The starting design is an 89-residue helical minibinder that lays its first helix across the helices, strands and loops of its target, the RNA-binding protein Hfq from Verminephrobacter eiseniae. All structures and binding effects described here are computed, not measured.

Target sequence: MSNKGQLLQEPFLNTLRREHVPVSIYLVNGIKLQGQIESFDQYVVLLRNTVTQMVFKHAISTIVPGRAVHFSTAEPADANSNNG

Starting design: SNYNFDDVQAIIAALVIGMDVIEDDPVSEEEARRYVKAVIKRVEEAARRSPELYRLFLRYRERFKEAGVEGFVDIAAEMVGDLMALFNQ

In silico complex, binder last:
Amino acid sequence: MSNKGQLLQEPFLNTLRREHVPVSIYLVNGIKLQGQIESFDQYVVLLRNTVTQMVFKHAISTIVPGRAVHFSTAEPADANSNNG
Amino acid sequence: SNYNFDDVQAIIAALVIGMDVIEDDPVSEEEARRYVKAVIKRVEEAARRSPELYRLFLRYRERFKEAGVEGFVDIAAEMVGDLMALFNQ
Repeated sequence: MSNKGQLLQEPFLNTLRREHVPVSIYLVNGIKLQGQIESFDQYVVLLRNTVTQMVFKHAISTIVPGRAVHFSTAEPADANSNNG
Repeated sequence: SNYNFDDVQAIIAALVIGMDVIEDDPVSEEEARRYVKAVIKRVEEAARRSPELYRLFLRYRERFKEAGVEGFVDIAAEMVGDLMALFNQ
């Protein structure tokens, strides 16, 4: 019932996927993988570069975007400045 | 804002992926403990890049240590809430 991790993770991963942001996926053993997020589900992330790799989430320590991106949250502060 | 949003995003990513893994992925207790340690280490590394983020991390460090795997999800969710509040300020 309480899936806070999934609710918070989806906007982050979807932004990276939708915008084709290059990412570094850091594994728990220190290995770094690089590519773009093609898709993801409850257990895995598909990382695309020359090939597509299935990466289990339990092997991931973090995902770092290769460039600055806006972290998307519900109702960002720009709701009042649409005429500017 | 005196903190790097890339570091905030890296910390949030580590915590929310970690929560999802502990909530949903059937790993052994030993594997879960190693994994949680790796996530917290990554969070600390990112937090050290900003005094404000590191001060926030220090409020949680002992709680993570004491709660272990069983308490990780609740504590991580609380820390993510604090980080999201910074993001929405």

Along binder helix 1, Ala13, Val16 and Ile17 cover a largely nonpolar target patch of Leu8, Gln9, Phe12 and Ile63, while Asp20 forms a salt bridge with target Lys57. From binder helix 2, Tyr35, Ala38 and Arg42 reach the target surface around Val28 and Ser61. This design is the first lead.

On this prediction, A10L in helix 1 would make binding about the same. The binder's backbone hydrogen bond to target Thr62 persists, and leucine adds contact with target Thr62 and Val64. The larger side chain fits but brings no evident benefit, so Ala10 stays.

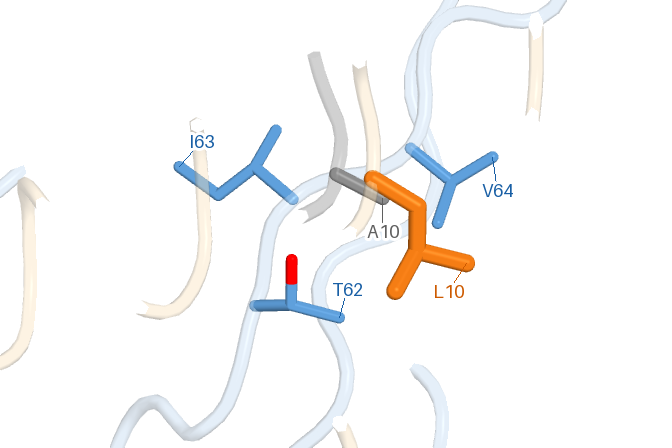
A10L beside target Thr62, Ile63 and Val64, with the old side chain in gray, the new one in orange and target residues in blue. In every panel, a dashed line is a polar contact in that particular model; the discussion ignores those that don't recur across predictions.

With R42H in helix 2, the target is predicted to be engaged less well than by the current lead. Arginine lies along target Tyr26, Ser61 and Thr62 and hydrogen-bonds to Ser61. Histidine may be too short to do the same, although the variant cannot be placed reliably.

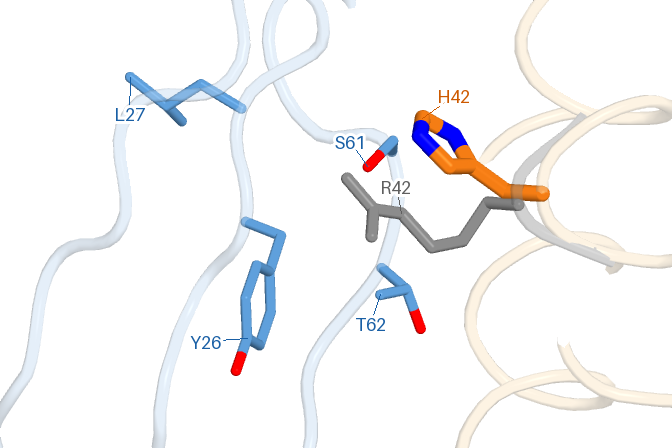
R42H near target Tyr26, Leu27, Ser61 and Thr62.

D24N, at the end of helix 1, pushes predicted binding upward. Aspartate rests against target Gln42, whereas asparagine hydrogen-bonds to target Asn3, and binder Ala14 also settles against target Thr62. A neutral amide, able to donate as well as accept hydrogen bonds, probably suits this polar site better. This design becomes the current lead.

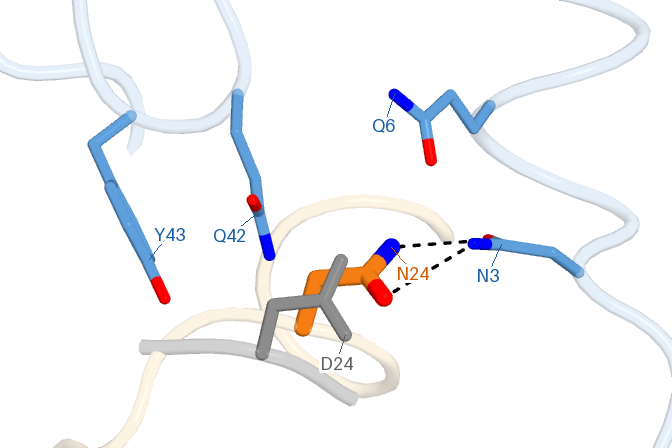
D24N among target Asn3, Gln6, Gln42 and Tyr43.

The A14N variant should bind the target far less tightly than the current lead. In helix 1, Ala14 sits against target Thr62 and makes a backbone hydrogen bond to it. The variant has no dependable pose, but so close an approach probably leaves little room for asparagine.

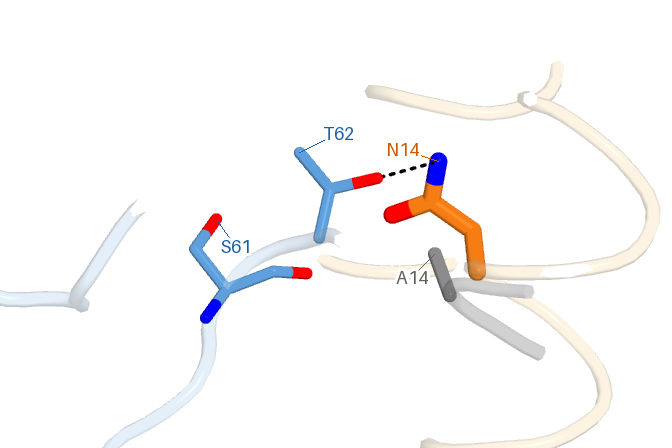
A14N beside target Ser61 and Thr62.

In computed binding, the R42I variant is impaired. Isoleucine still touches target Ser61 and Thr62, but loses arginine's contact with target Tyr26 and its hydrogen bonds to Ser61 and the Leu27 backbone. Together with the histidine result, this suggests that the site needs both reach and hydrogen-bond donors.

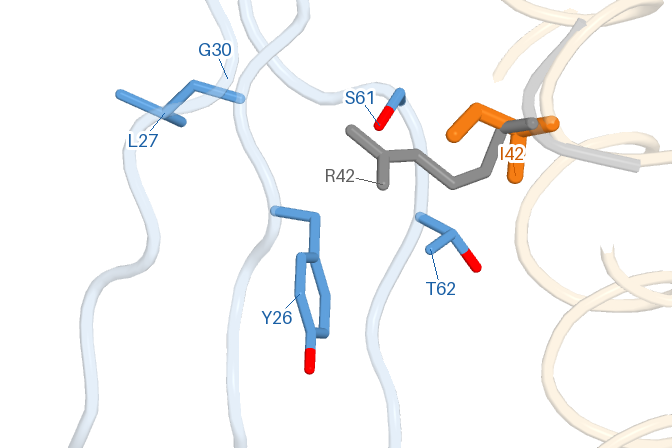
R42I near target Tyr26, Leu27, Ser61 and Thr62.

As for D25Y, in the loop after helix 1, the binder is expected to hold the target more loosely. Tyrosine keeps contact with target Tyr43 and His58 but gives up aspartate's hydrogen bond to His58, and binder Val27 also leaves that histidine. The ring apparently cannot make up for these losses.

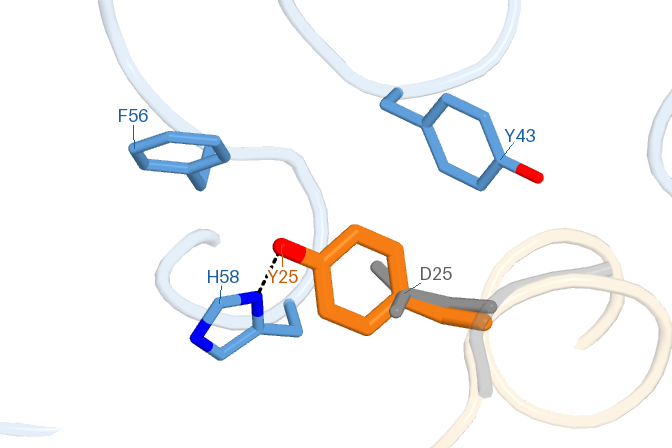
D25Y with target Tyr43, Phe56 and His58.

By this calculation, A14Q would make binding much weaker. No reliable pose emerges to replace alanine's close fit against target Thr62. Glutamine is longer and more flexible than asparagine, but that does not seem to relieve the presumed crowding.

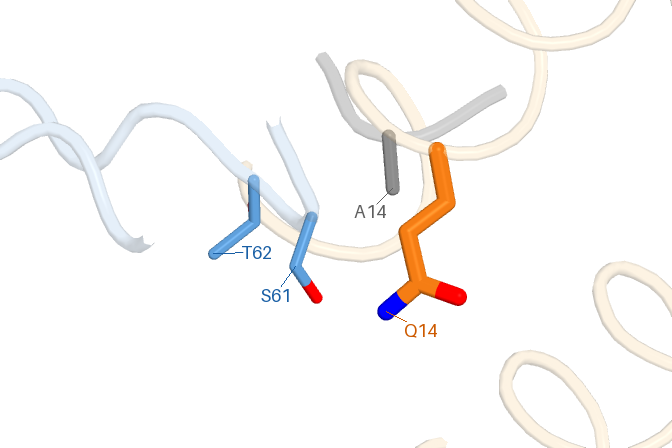
A14Q beside target Ser61 and Thr62.

With E23L in helix 1, modelled engagement of the target is far worse than with the current lead. Glutamate touches target Asn3 and hydrogen-bonds to the backbone of Lys4 and Gly5, at the start of a target helix. Exposed backbone NH groups at such sites generally welcome a carboxylate. Leucine cannot accept these bonds, which may be why its design has no clear placement.

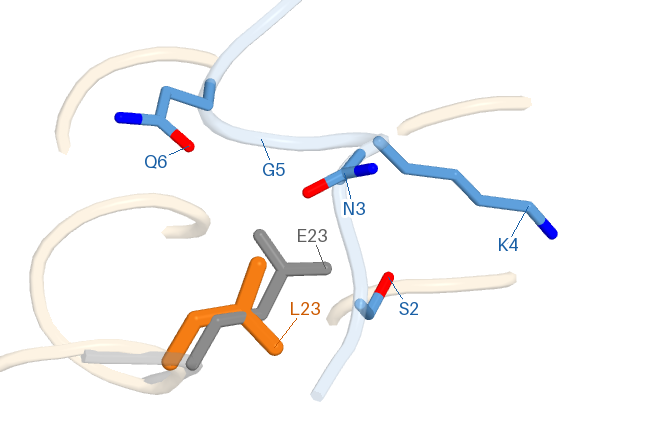
E23L near target Asn3, Lys4 and Gly5.

V16L in helix 1 pushes predicted binding downward. Leucine retains valine's contacts with target Leu8 and Gln9 and also reaches target Phe71, but binder Ile17 parts from target Gln9. The longer side chain may gain its new contact at the expense of a neighbor's fit.

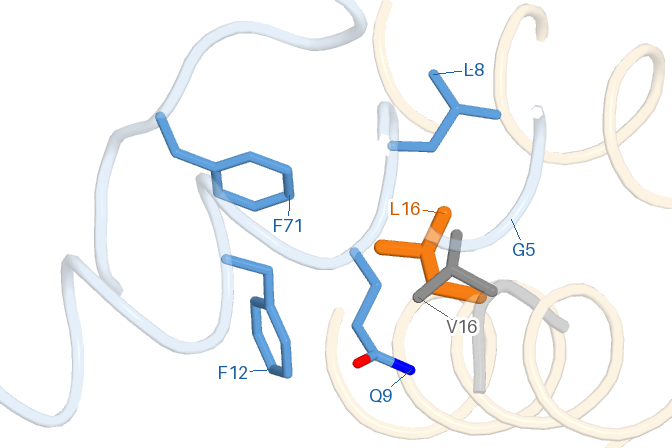
V16L among target Leu8, Gln9, Phe12 and Phe71.

The V27L variant should bind the target more tightly than the current lead. Both side chains lean on target His58 from the binder loop, and binder Arg42 loses its hydrogen bond to the backbone of target Leu27. The contacts do not explain the gain, though leucine may cover the histidine ring better. V27L joins D24N in the current lead.

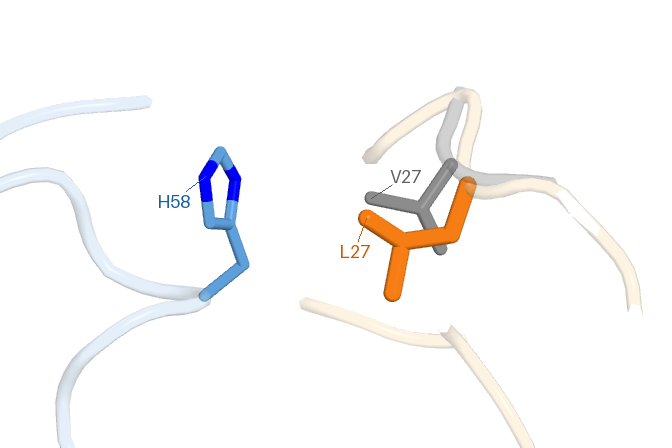
V27L beside target His58.

In predicted binding, the N24W variant is severely impaired. Tryptophan trades the hydrogen bond to target Asn3 for contact with target Gln6, Gln42 and Tyr43. Elsewhere, binder Gln9, Ala13 and Val16 gain contacts, while binder Ile17, Glu23 and Ala38 lose their packing against target Gln9, Asn3 and Val28, respectively. Such scattered changes suggest that the bulky ring shifts the whole binder into a poorer fit.

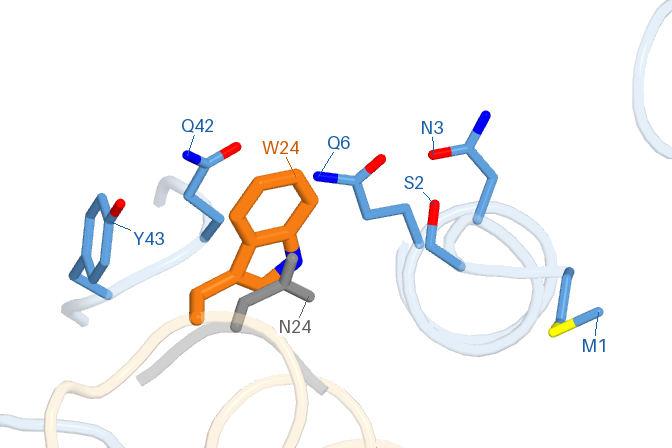
N24W among target Asn3, Gln6, Gln42 and Tyr43.

As for V21K in helix 1, the binder is expected to hold the target far more loosely. Valine nestles against target Lys57 and His58. A lysine here could repel target Lys57 and disturb its salt bridge with binder Asp20, but the variant's pose is too uncertain to confirm this.

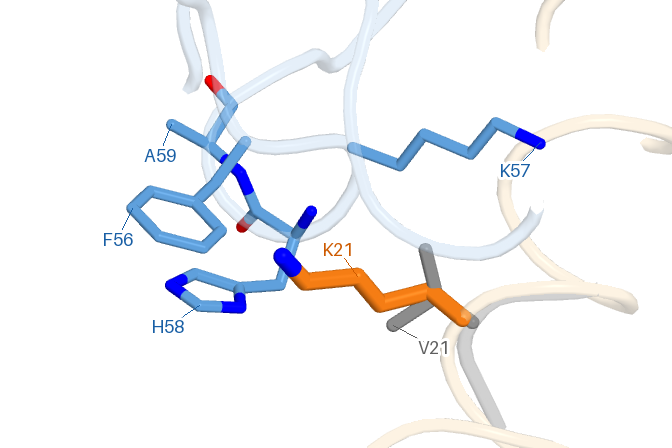
V21K, laid onto the earlier design's pose, near target Phe56, Lys57, His58 and Ala59.

On this prediction, Y35I in helix 2 would make binding much weaker. Tyrosine spans target Val28 and His58 and hydrogen-bonds to the backbone of target Ile60. The variant cannot be positioned with confidence, plausibly because isoleucine offers neither the broad ring nor the hydroxyl.

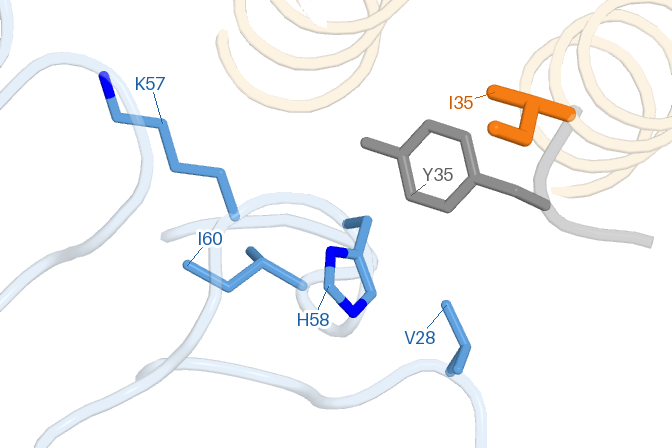
Y35I with target Val28, Lys57, His58 and Ile60.

With V16T in place, the target is predicted to be engaged far less well than by the current lead. Threonine still meets target Leu8 and Gln9. Binder Gln9 and Val80 pick up target Phe71 and Leu8, respectively, while binder Asp25 loses its packing against target His58. Since threonine nearly matches valine in shape, the likely cost is a hydroxyl in a nonpolar patch.

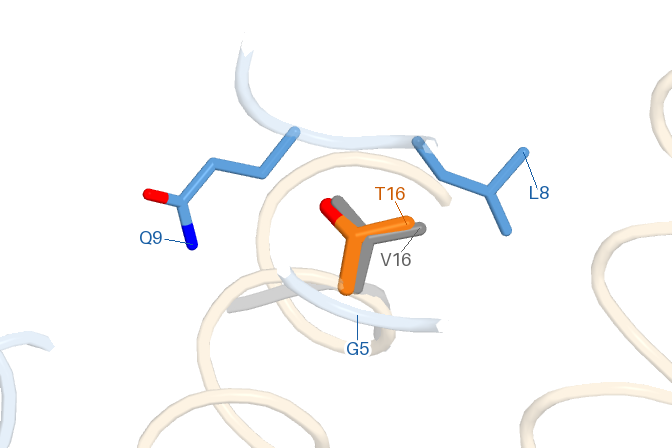
V16T near target Gly5, Leu8 and Gln9.

A38Q in helix 2 pushes computed binding sharply downward. Alanine and glutamine both touch target Val28, so the contacts alone give no explanation. A long polar side chain may simply suit this nonpolar spot less well than a methyl group.

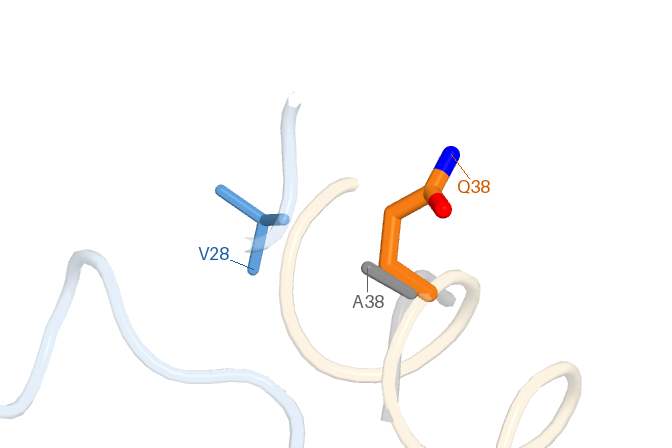
A38Q beside target Val28.

The A14L variant should bind the target much less tightly than the current lead. Where alanine fits against target Thr62, leucine yields no trustworthy pose. Polar and nonpolar replacements fare alike, which points to size as the probable constraint.

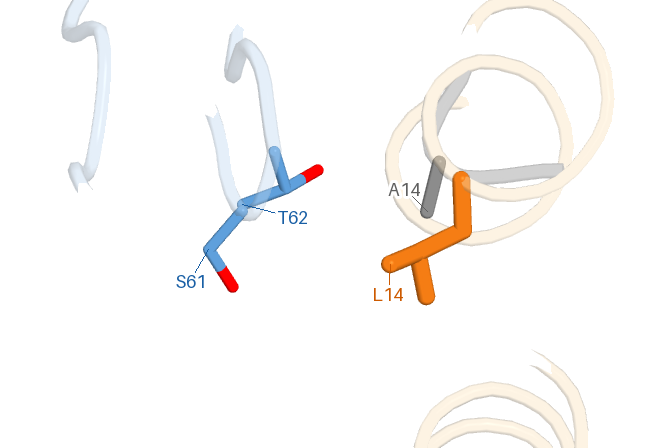
A14L beside target Ser61 and Thr62.

In predicted binding, the D6I variant is greatly improved. Asp6, early in helix 1, has no lasting contact with the target, whereas isoleucine lies against target loop residues Arg67 and Ala68. Binder Gln9 also gains contact with target Phe12 and Ala68, and binder Ala10 with target Val64. The nonpolar side chain appears to seat this end of the helix, and the mutation is kept.

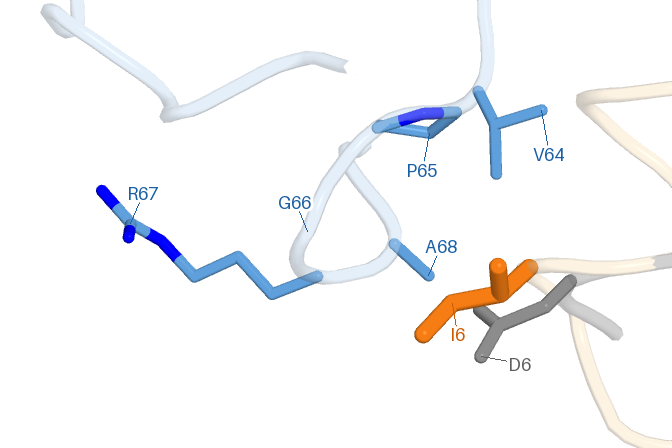
D6I along target Val64, Pro65, Gly66, Arg67 and Ala68.

The best design overall is D6I+D24N+V27L. It is predicted to bind far better than the starting design, and its interface is modelled with confidence.

Final design: SNYNFIDVQAIIAALVIGMDVIENDPLSEEEARRYVKAVIKRVEEAARRSPELYRLFLRYRERFKEAGVEGFVDIAAEMVGDLMALFNQ

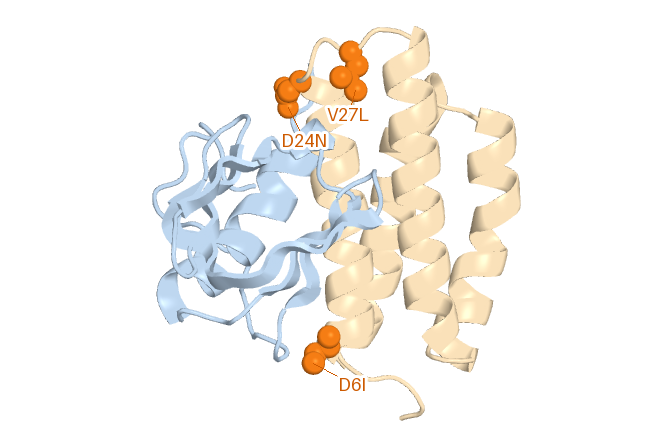
The final complex, with the target in pale blue, the binder in pale orange and the side chains of D6I+D24N+V27L as orange spheres.

Against this target, the predictions favor a closely fitted helix 1, with nonpolar Ile6 at the target loop, a very small residue at binder position 14 facing target Thr62, and compact nonpolar side chains at binder positions 16 and 21. Binder position 10 accepts either alanine or leucine. Toward the end of the helix and in the following loop, they favor specific hydrogen bonds: Glu23 to the backbone of target Lys4 and Gly5, Asn24 to target Asn3, and Asp25 to target His58, with binder Leu27 alongside. On helix 2 they favor the ring and hydroxyl of Tyr35, the small Ala38 and the long hydrogen-bonding Arg42.

On the binder, the predictions argue against added bulk at positions 14, 16, 24 and 38, a polar group at 16, a positive charge at 21, and replacements that remove the hydrogen bonds of positions 23, 25, 35 and 42.